Scientist: Which surface of this bacterial riboflavin kinase does the nanobody cover? Here are the starting sequences.

Target: MQTVTGIITPHRGRGTRLGVPTINLPAPADIPDGVYAGYVQHQSNRYPAAVFVGAAITFGEQDRQIEAHIIDQTITLTGAVTIDLIKCIRPNQRFPNSEQLQQQMQSDIRVIKQCLQELSQNN

Nanobody: EVQLVESGGGQVETGGSLRLSCQASGSYFFLYAIAWFRQRPGKEREFVATIIPFSDTTTYGSSVKGRFTISRDNAKSTVYLQMNSLKPEDTAVYYCYAERGSGESWGQGTQVTVSS

Structure prediction before any mutation:
Amino acid sequence: MQTVTGIITPHRGRGTRLGVPTINLPAPADIPDGVYAGYVQHQSNRYPAAVFVGAAITFGEQDRQIEAHIIDQTITLTGAVTIDLIKCIRPNQRFPNSEQLQQQMQSDIRVIKQCLQELSQNN
Amino acid sequence: EVQLVESGGGQVETGGSLRLSCQASGSYFFLYAIAWFRQRPGKEREFVATIIPFSDTTTYGSSVKGRFTISRDNAKSTVYLQMNSLKPEDTAVYYCYAERGSGESWGQGTQVTVSS
Repeated sequence: MQTVTGIITPHRGRGTRLGVPTINLPAPADIPDGVYAGYVQHQSNRYPAAVFVGAAITFGEQDRQIEAHIIDQTITLTGAVTIDLIKCIRPNQRFPNSEQLQQQMQSDIRVIKQCLQELSQNN
Repeated sequence: EVQLVESGGGQVETGGSLRLSCQASGSYFFLYAIAWFRQRPGKEREFVATIIPFSDTTTYGSSVKGRFTISRDNAKSTVYLQMNSLKPEDTAVYYCYAERGSGESWGQGTQVTVSS
């Protein structure tokens, strides 16, 4: 299990952040690219998450990033977070269009939920 | 960054219905949490509804819960707000809003007017 910590700042300007389940942090060099089952920890709460590591994961980002998508929650997070990378479920892949990427990510969510459920039952 | 264009506003009588659309352009729309906000005359923008990526879990403001329904069609890069049982208090400019990580984007708004 590898962990990454970071700080989430509120949106500036007009906005209160709304239940945004996505967290982006710089990726440490020692964490391999891939799609991981993981958790986001915040203020004594631990949320199942899909965690994407790599440069090709999001438009507009050129450096390696960790992007964590909290599963099935509408929550607002600010301040310190910890991302736990539990298990790599697959390597990154290129997709010809966004529809195929979306379909794969939906499948990833199902695999991640099952993975995390099985691990929690064995502990 | 995603760009958002709202449509479907107009005038409707009390008790009527309207369906707003928010058309997104740009990459990876399905990764964004999408929300509707509204600004009633003389008031600050207020939250109406949100839908998050993947699970499509939704949350509603208390004043619209049970009357409004948010939905998304990722194939069309579109989010909808179905507004039923409209009241004069629902008269506002309705804004589409997209959020992902630290990034956010707003549409230009569409006017909804509910006459008594």

Colleague: It spans a target loop around Leu18, a strand carrying Glu67 and His69, the following loop at Asp72 to Thr74, and a helix bearing Gln102, Met105 and Ile109. Numbering is sequential along each chain, with no antibody scheme. All structures and binding outcomes here come from prediction, and none is measured.

Scientist: The first candidate changes the binder's Phe54 to Val, in CDR2. What does that do to the interaction?

Colleague: It loosens the predicted interaction. Phe54 lies against the target's His69, Met105 and Ile109, and with valine no reliable placement emerges. The smaller side chain may leave that largely hydrophobic patch underfilled.

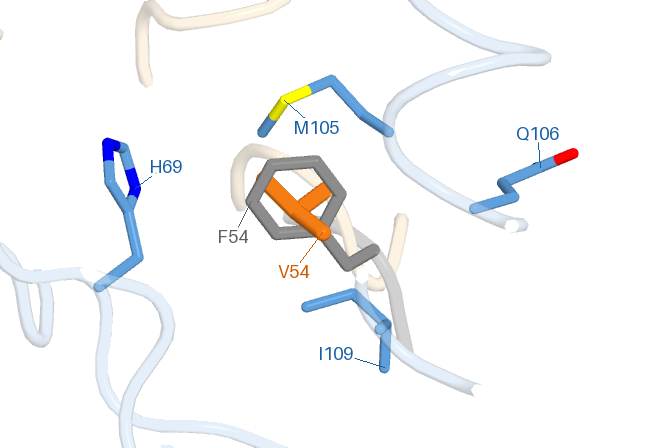
Phe54 to Val near the target's His69, Met105 and Ile109, with the old side chain gray, the new one orange and target residues blue. Each close-up shows one of several predicted models, with close polar atoms joined by dashes; the text counts only contacts that most of the models share.

Scientist: Would you keep or drop Phe54 to Val combined with Thr57 to Ile, also in CDR2?

Colleague: Drop it; predicted binding suffers. Thr57 only grazes the target's Asp72 and Thr74. Isoleucine offers more nonpolar surface, but the binding position is again uncertain, so it doesn't rescue the valine. The starting design remains the incumbent.

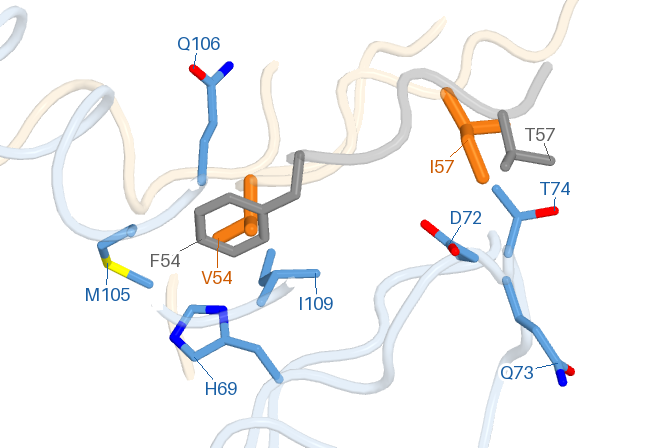
Phe54 to Val and Thr57 to Ile, with the target's His69, Asp72, Thr74 and Ile109.

Scientist: Does Phe30 to Ile in CDR1, together with Phe54 to Val, leave affinity intact?

Colleague: Predicted affinity actually rises sharply, making this the incumbent. Phe30 rests on the target's Ser98, Leu101, Gln102 and Met105. The binder shifts, and Ile30 sits farther along that helix, against Gln102, Met105, Gln106 and Ile109, with a backbone hydrogen bond to Gln102. Val54 meets His69, Ile71 and Ile109. The binder's Tyr28 and Leu31 gain contacts, while its Thr59 loses a hydrogen bond to the target's Thr74. Since Val54 alone does worse, Ile30 makes the difference in this pairing, perhaps by letting CDR1 settle better against the helix.

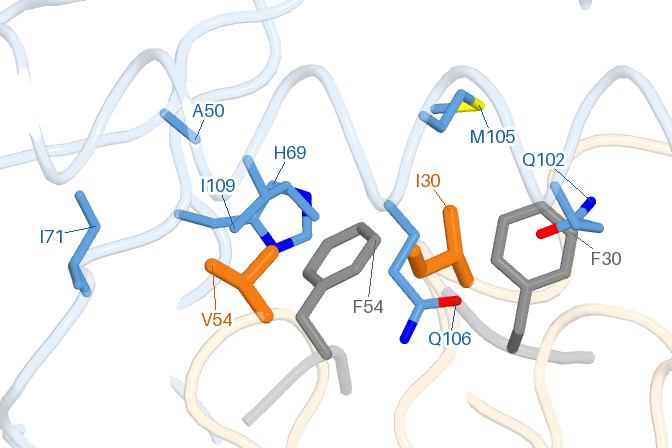
Phe30 to Ile and Phe54 to Val, with the target's His69, Ile71, Gln102, Met105 and Ile109.

Scientist: How do Ser27 to Ala in CDR1 and Thr50 to Glu in CDR2 affect the interaction?

Colleague: They loosen it greatly in the prediction. Ser27 skims the target's Leu101 and Gln102, Thr50 skims Leu18, and neither replacement holds a contact. The binder moves, losing Ile30's backbone bond and Tyr28's contacts with the target's Ala55 and Met105. A charge near greasy Leu18 could be responsible, but neither change appears alone.

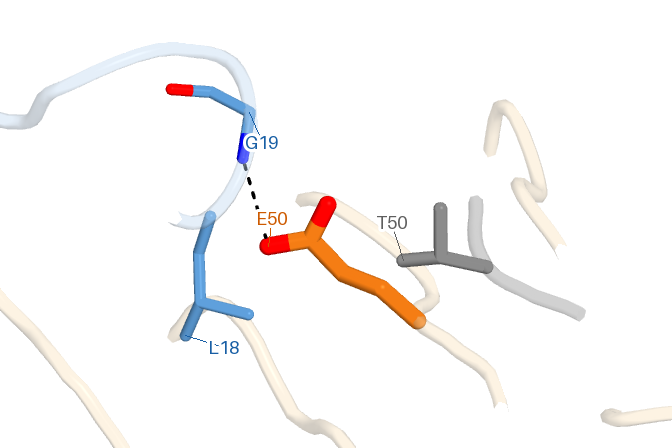
Thr50 to Glu beside the target's Leu18 and Gly19.

Scientist: Keep or drop Gly26 to Ser in CDR1 with Gly101 to Glu in CDR3?

Colleague: Drop it; modelled binding suffers badly. The binder's Gly26 makes a backbone hydrogen bond to the target's Ser98, and Gly101 makes one to Arg17. The candidate has no dependable binding position. Glycine allows backbone shapes other residues resist, which might matter at either site.

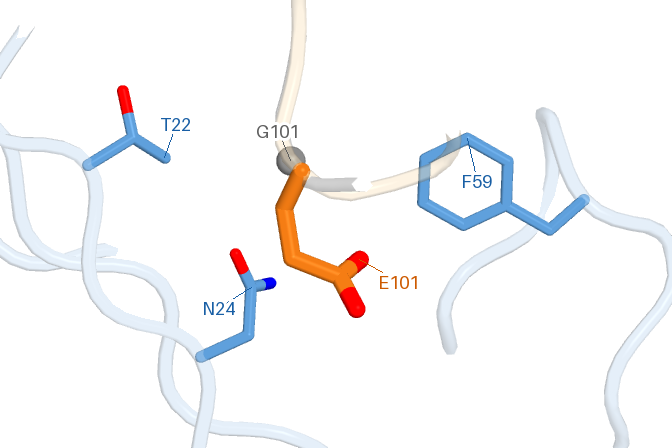
Gly101 to Glu, with the target's Thr22, Asn24 and Phe59.

Scientist: Does affinity survive Phe29 to Leu in CDR1 and Arg100 to Leu in CDR3?

Colleague: No, computed affinity drops steeply. Phe29 hardly reaches the target's Gln102, whereas Arg100 forms a salt bridge with Glu67. The candidate can't be placed reliably. Leucine cannot pair with a carboxylate, so I suspect position 100, though this pair doesn't prove it.

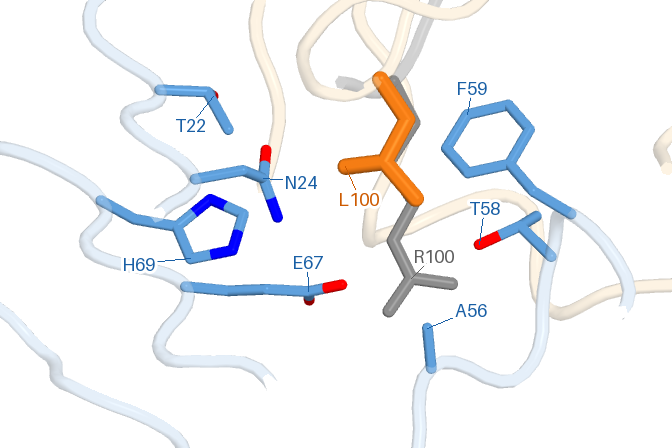
Arg100 to Leu, with the target's Ala56, Thr58, Glu67 and His69.

Scientist: What does Leu31 to His, in CDR1, do to the interaction?

Colleague: It is predicted to loosen it severely. Leu31 nestles among the target's Phe52, His69 and Met105, and histidine yields no convincing complex. A flat, polar ring probably fits poorly where a branched hydrocarbon is sheltered from water.

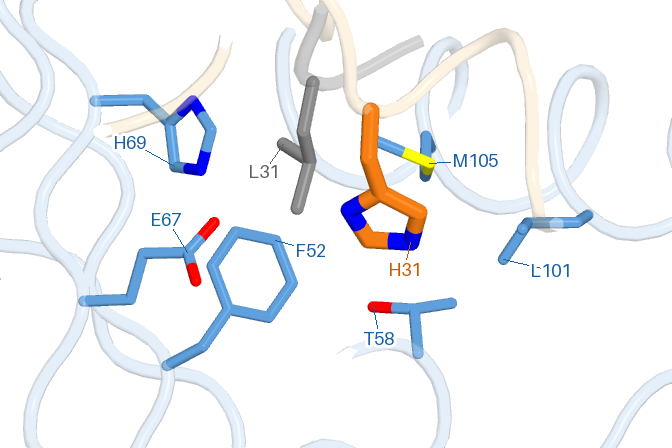
Leu31 to His among the target's Phe52, His69 and Met105.

Scientist: Would you keep Tyr28 to Trp and Ala35 to Gly in CDR1, plus Gly103 to Ala in CDR3?

Colleague: Drop them; expected binding is far weaker. Tyr28 lies against the target's Ala55, Leu101 and Met105, Ala35 touches Leu18, and Gly103's backbone bonds to Arg17. No settled arrangement replaces these. Tryptophan might crowd its site, or glycine might remove useful packing, but the effects can't be separated.

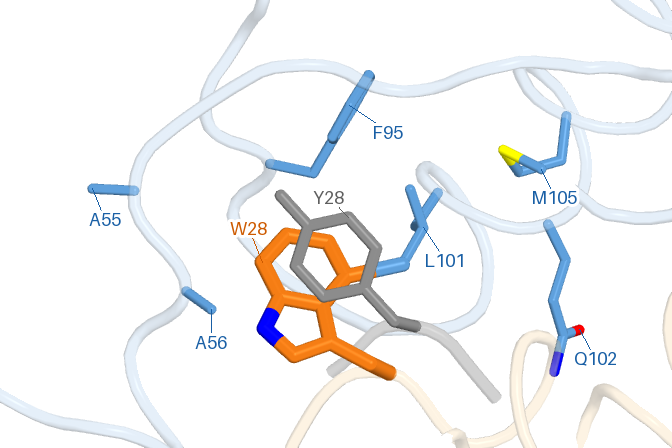
Tyr28 to Trp, with the target's Ala55, Leu101 and Met105.

Scientist: Does Thr57 to Ile, by itself on the incumbent, leave affinity intact?

Colleague: Predicted affinity increases, and this becomes the incumbent. Thr57 touches the target's Thr74, while Ile57 extends across Asp72, Gln73 and Thr74. The binder's Ser55 also gains a hydrogen bond to Asp72's backbone. The larger side chain seems to cover this loop better, as even polar residues offer carbon to lean on. It fails to rescue the earlier candidate carrying Phe30 and Val54, so its value apparently depends on context.

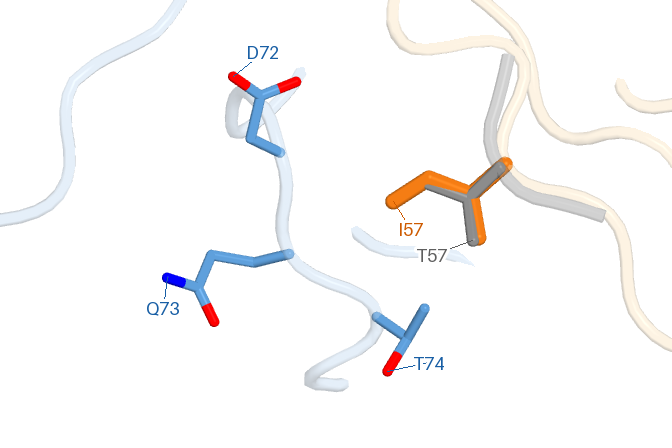
Thr57 to Ile beside the target's Asp72, Gln73 and Thr74.

Scientist: And the effect of Pro53 to Thr in CDR2 with Glu99 to Ala in CDR3?

Colleague: The modelled interaction becomes much looser. Pro53 rests against the target's His69. Glu99 forms a salt bridge with Arg17 and a hydrogen bond to Leu18's backbone. The candidate's position is unresolved. Alanine's side chain can make neither bond, and losing proline may relax CDR2, so either could contribute.

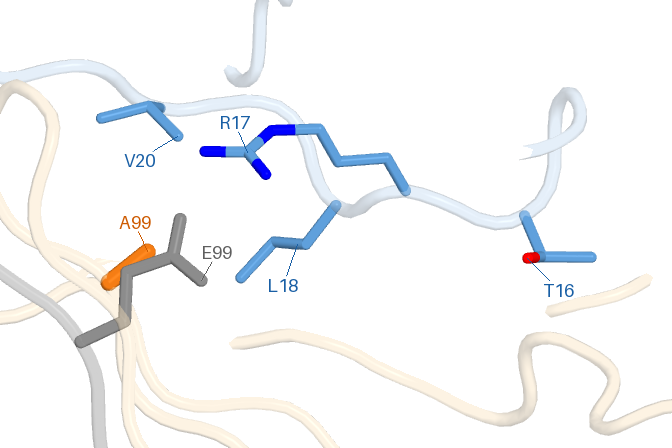
Glu99 to Ala, with the target's Thr16, Arg17, Leu18 and Val20.

Scientist: Keep or drop Gly26 to Lys and Ile34 to Met in CDR1, with Gly103 to Asp in CDR3?

Colleague: Keep them; predicted binding improves, giving a new incumbent. Position 26 only brushes the target helix before and after, and position 34 has no lasting contact. Asp103 trades glycine's backbone bond to the target's Arg17 for contact with Thr58. Elsewhere, the binder's Phe29 gains a backbone bond to Gln102, and Tyr32 bonds to the backbone of the target's Ile57, while Glu99 loses its salt bridge. The gain may come from small loop adjustments, and no single change earns the credit.

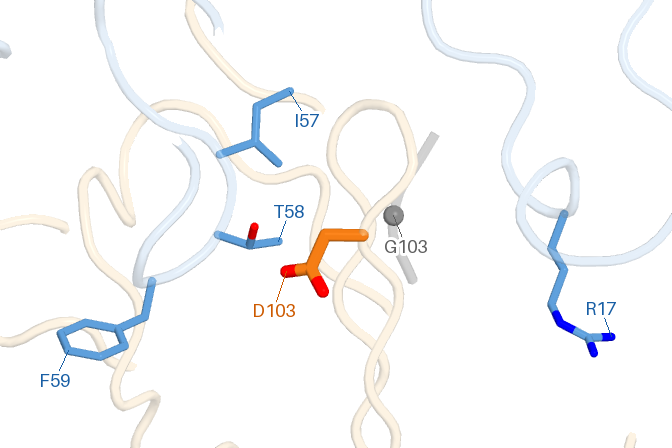
Gly103 to Asp, with the target's Arg17, Ile57, Thr58 and Phe59.

Scientist: Is affinity preserved with Ile30 to Arg and Ala35 to Tyr in CDR1, plus Glu99 to Tyr in CDR3?

Colleague: No, predicted affinity plunges. Ile30 sits on the target helix, Ala35 and Glu99 both touch Leu18, and Glu99 bonds to Arg17's backbone. No trustworthy complex emerges. Arginine brings charge near Met105 and Ile109, and the tyrosines may crowd the Leu18 loop; any of these could hurt.

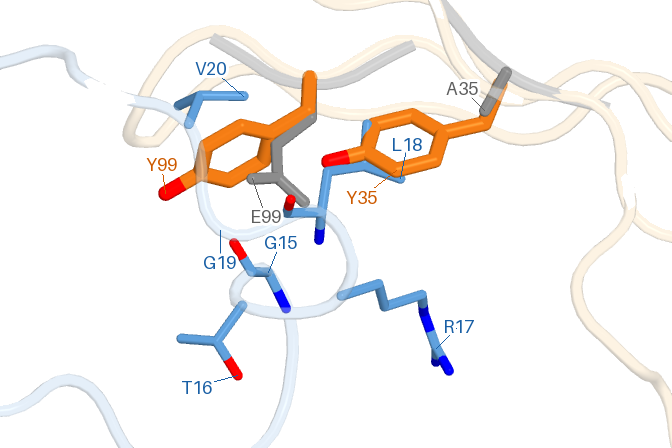
Glu99 to Tyr and Ala35 to Tyr, laid onto the earlier design's pose, with the target's Gly15, Arg17 and Leu18.

Scientist: What happens to the interaction with Ile30 to Phe and Val54 to Phe, restoring the starting residues?

Colleague: It loosens greatly in the prediction. Phe30 reaches the target's Leu101 but gives up Gln106, Ile109 and the backbone bond to Gln102. Phe54 adds Met105 and Gln106 but loses Val54's backbone bond to Lys113. The binder shifts, and Tyr28 leaves the target's Ala55 and Met105. The rings find contacts of their own, yet together they seem to hold the binder in a poorer position.

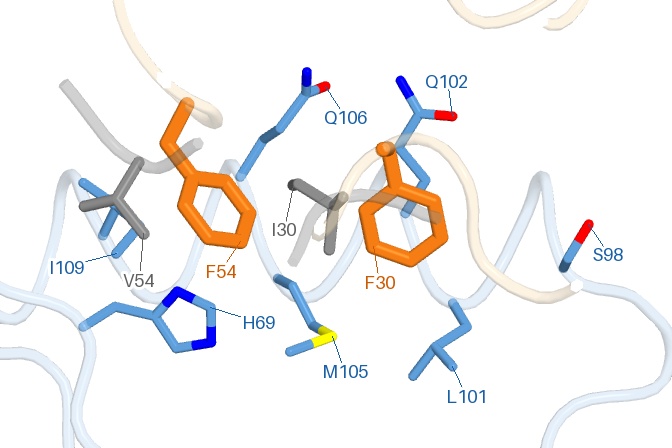
Val54 to Phe and Ile30 to Phe, with the target's His69, Gln102, Met105 and Ile109.

Scientist: Would you keep Ala33 to Tyr in CDR1 with Ser55 to Lys in CDR2?

Colleague: Drop it; computed binding is far worse. Ala33 lightly touches the target's Leu18 and Val20, and Ser55 bonds to Asp72's backbone. The candidate has no reliable placement. Tyrosine may lack room, and lysine may be too long to reproduce serine's bond, despite the acid nearby.

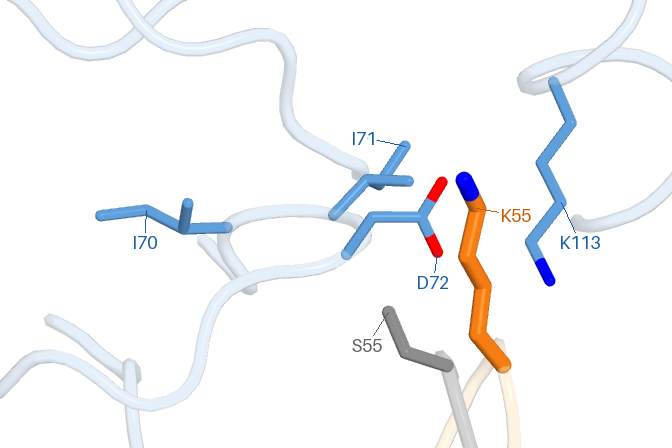
Ser55 to Lys, laid onto the earlier design's pose, with the target's Ile71, Asp72 and Lys113.

Scientist: Does affinity hold with Tyr32 to Leu in CDR1, and Tyr97 to Gln and Arg100 to Phe in CDR3?

Colleague: No, expected affinity falls a long way. Tyr32 bonds to the backbone of the target's Ile57, and Tyr97 lies against Arg17 and Leu18. Arg100 pairs with Glu67 and bonds to the backbone at Ala55 and Ala56. The candidate's placement is uncertain. Leucine and phenylalanine can't supply those side-chain bonds, though the blame can't be apportioned.

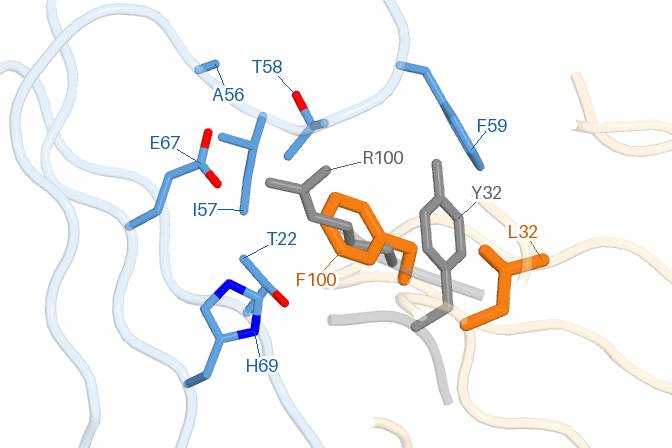
Arg100 to Phe and Tyr32 to Leu, with the target's Ala56, Ile57 and Glu67.

Scientist: What does Arg100 to Leu do alone?

Colleague: It greatly loosens the predicted interaction, leaving no dependable complex. Leucine offers neither the charge for the target's Glu67 nor hydrogen-bond donors for Ala55 and Ala56. This isolates Arg100, and suggests its loss also harms both earlier candidates that replace it.

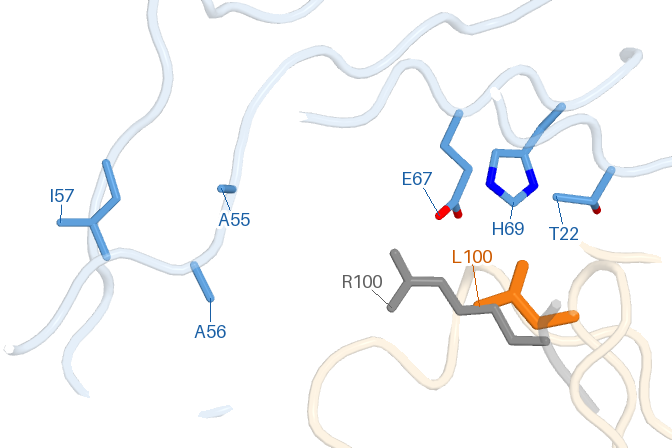
Arg100 to Leu, with the target's Ala55, Ala56, Ile57 and Glu67.

Scientist: Which design comes out best overall?

Colleague: The incumbent carrying Lys26, Ile30, Met34, Val54, Ile57 and Asp103. Its interface is confidently modelled, and its predicted binding is far better than the start's.

Final nanobody: EVQLVESGGGQVETGGSLRLSCQASKSYFILYAMAWFRQRPGKEREFVATIIPVSDITTYGSSVKGRFTISRDNAKSTVYLQMNSLKPEDTAVYYCYAERGSDESWGQGTQVTVSS

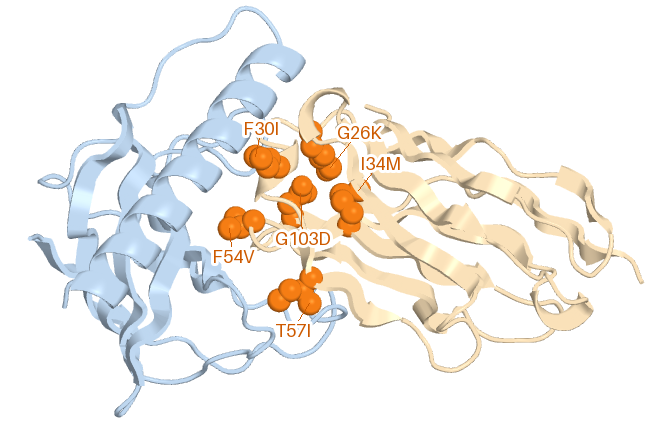
The final complex, with the target pale blue, the binder pale orange and side chains that differ from the start as orange spheres.

Scientist: So what does this target want from a binder?

Colleague: The predictions favor branched hydrophobic side chains: the binder's Ile30 paired with Val54 along the target helix, Leu31 by Phe52 and Met105, and Ile57 over the Asp72 to Thr74 loop. They also favor Arg100, with its charge facing Glu67. Tyr28 against the helix, hydrogen bonds from Tyr32, Ser55 and Glu99, and a small Ala35 beside the target's Leu18 look worth preserving, though that evidence comes from combined changes. They disfavor phenylalanines together at 30 and 54, Val54 alongside Phe30, histidine at 31 and nonpolar replacements for Arg100, and more tentatively, added bulk or charge facing Leu18.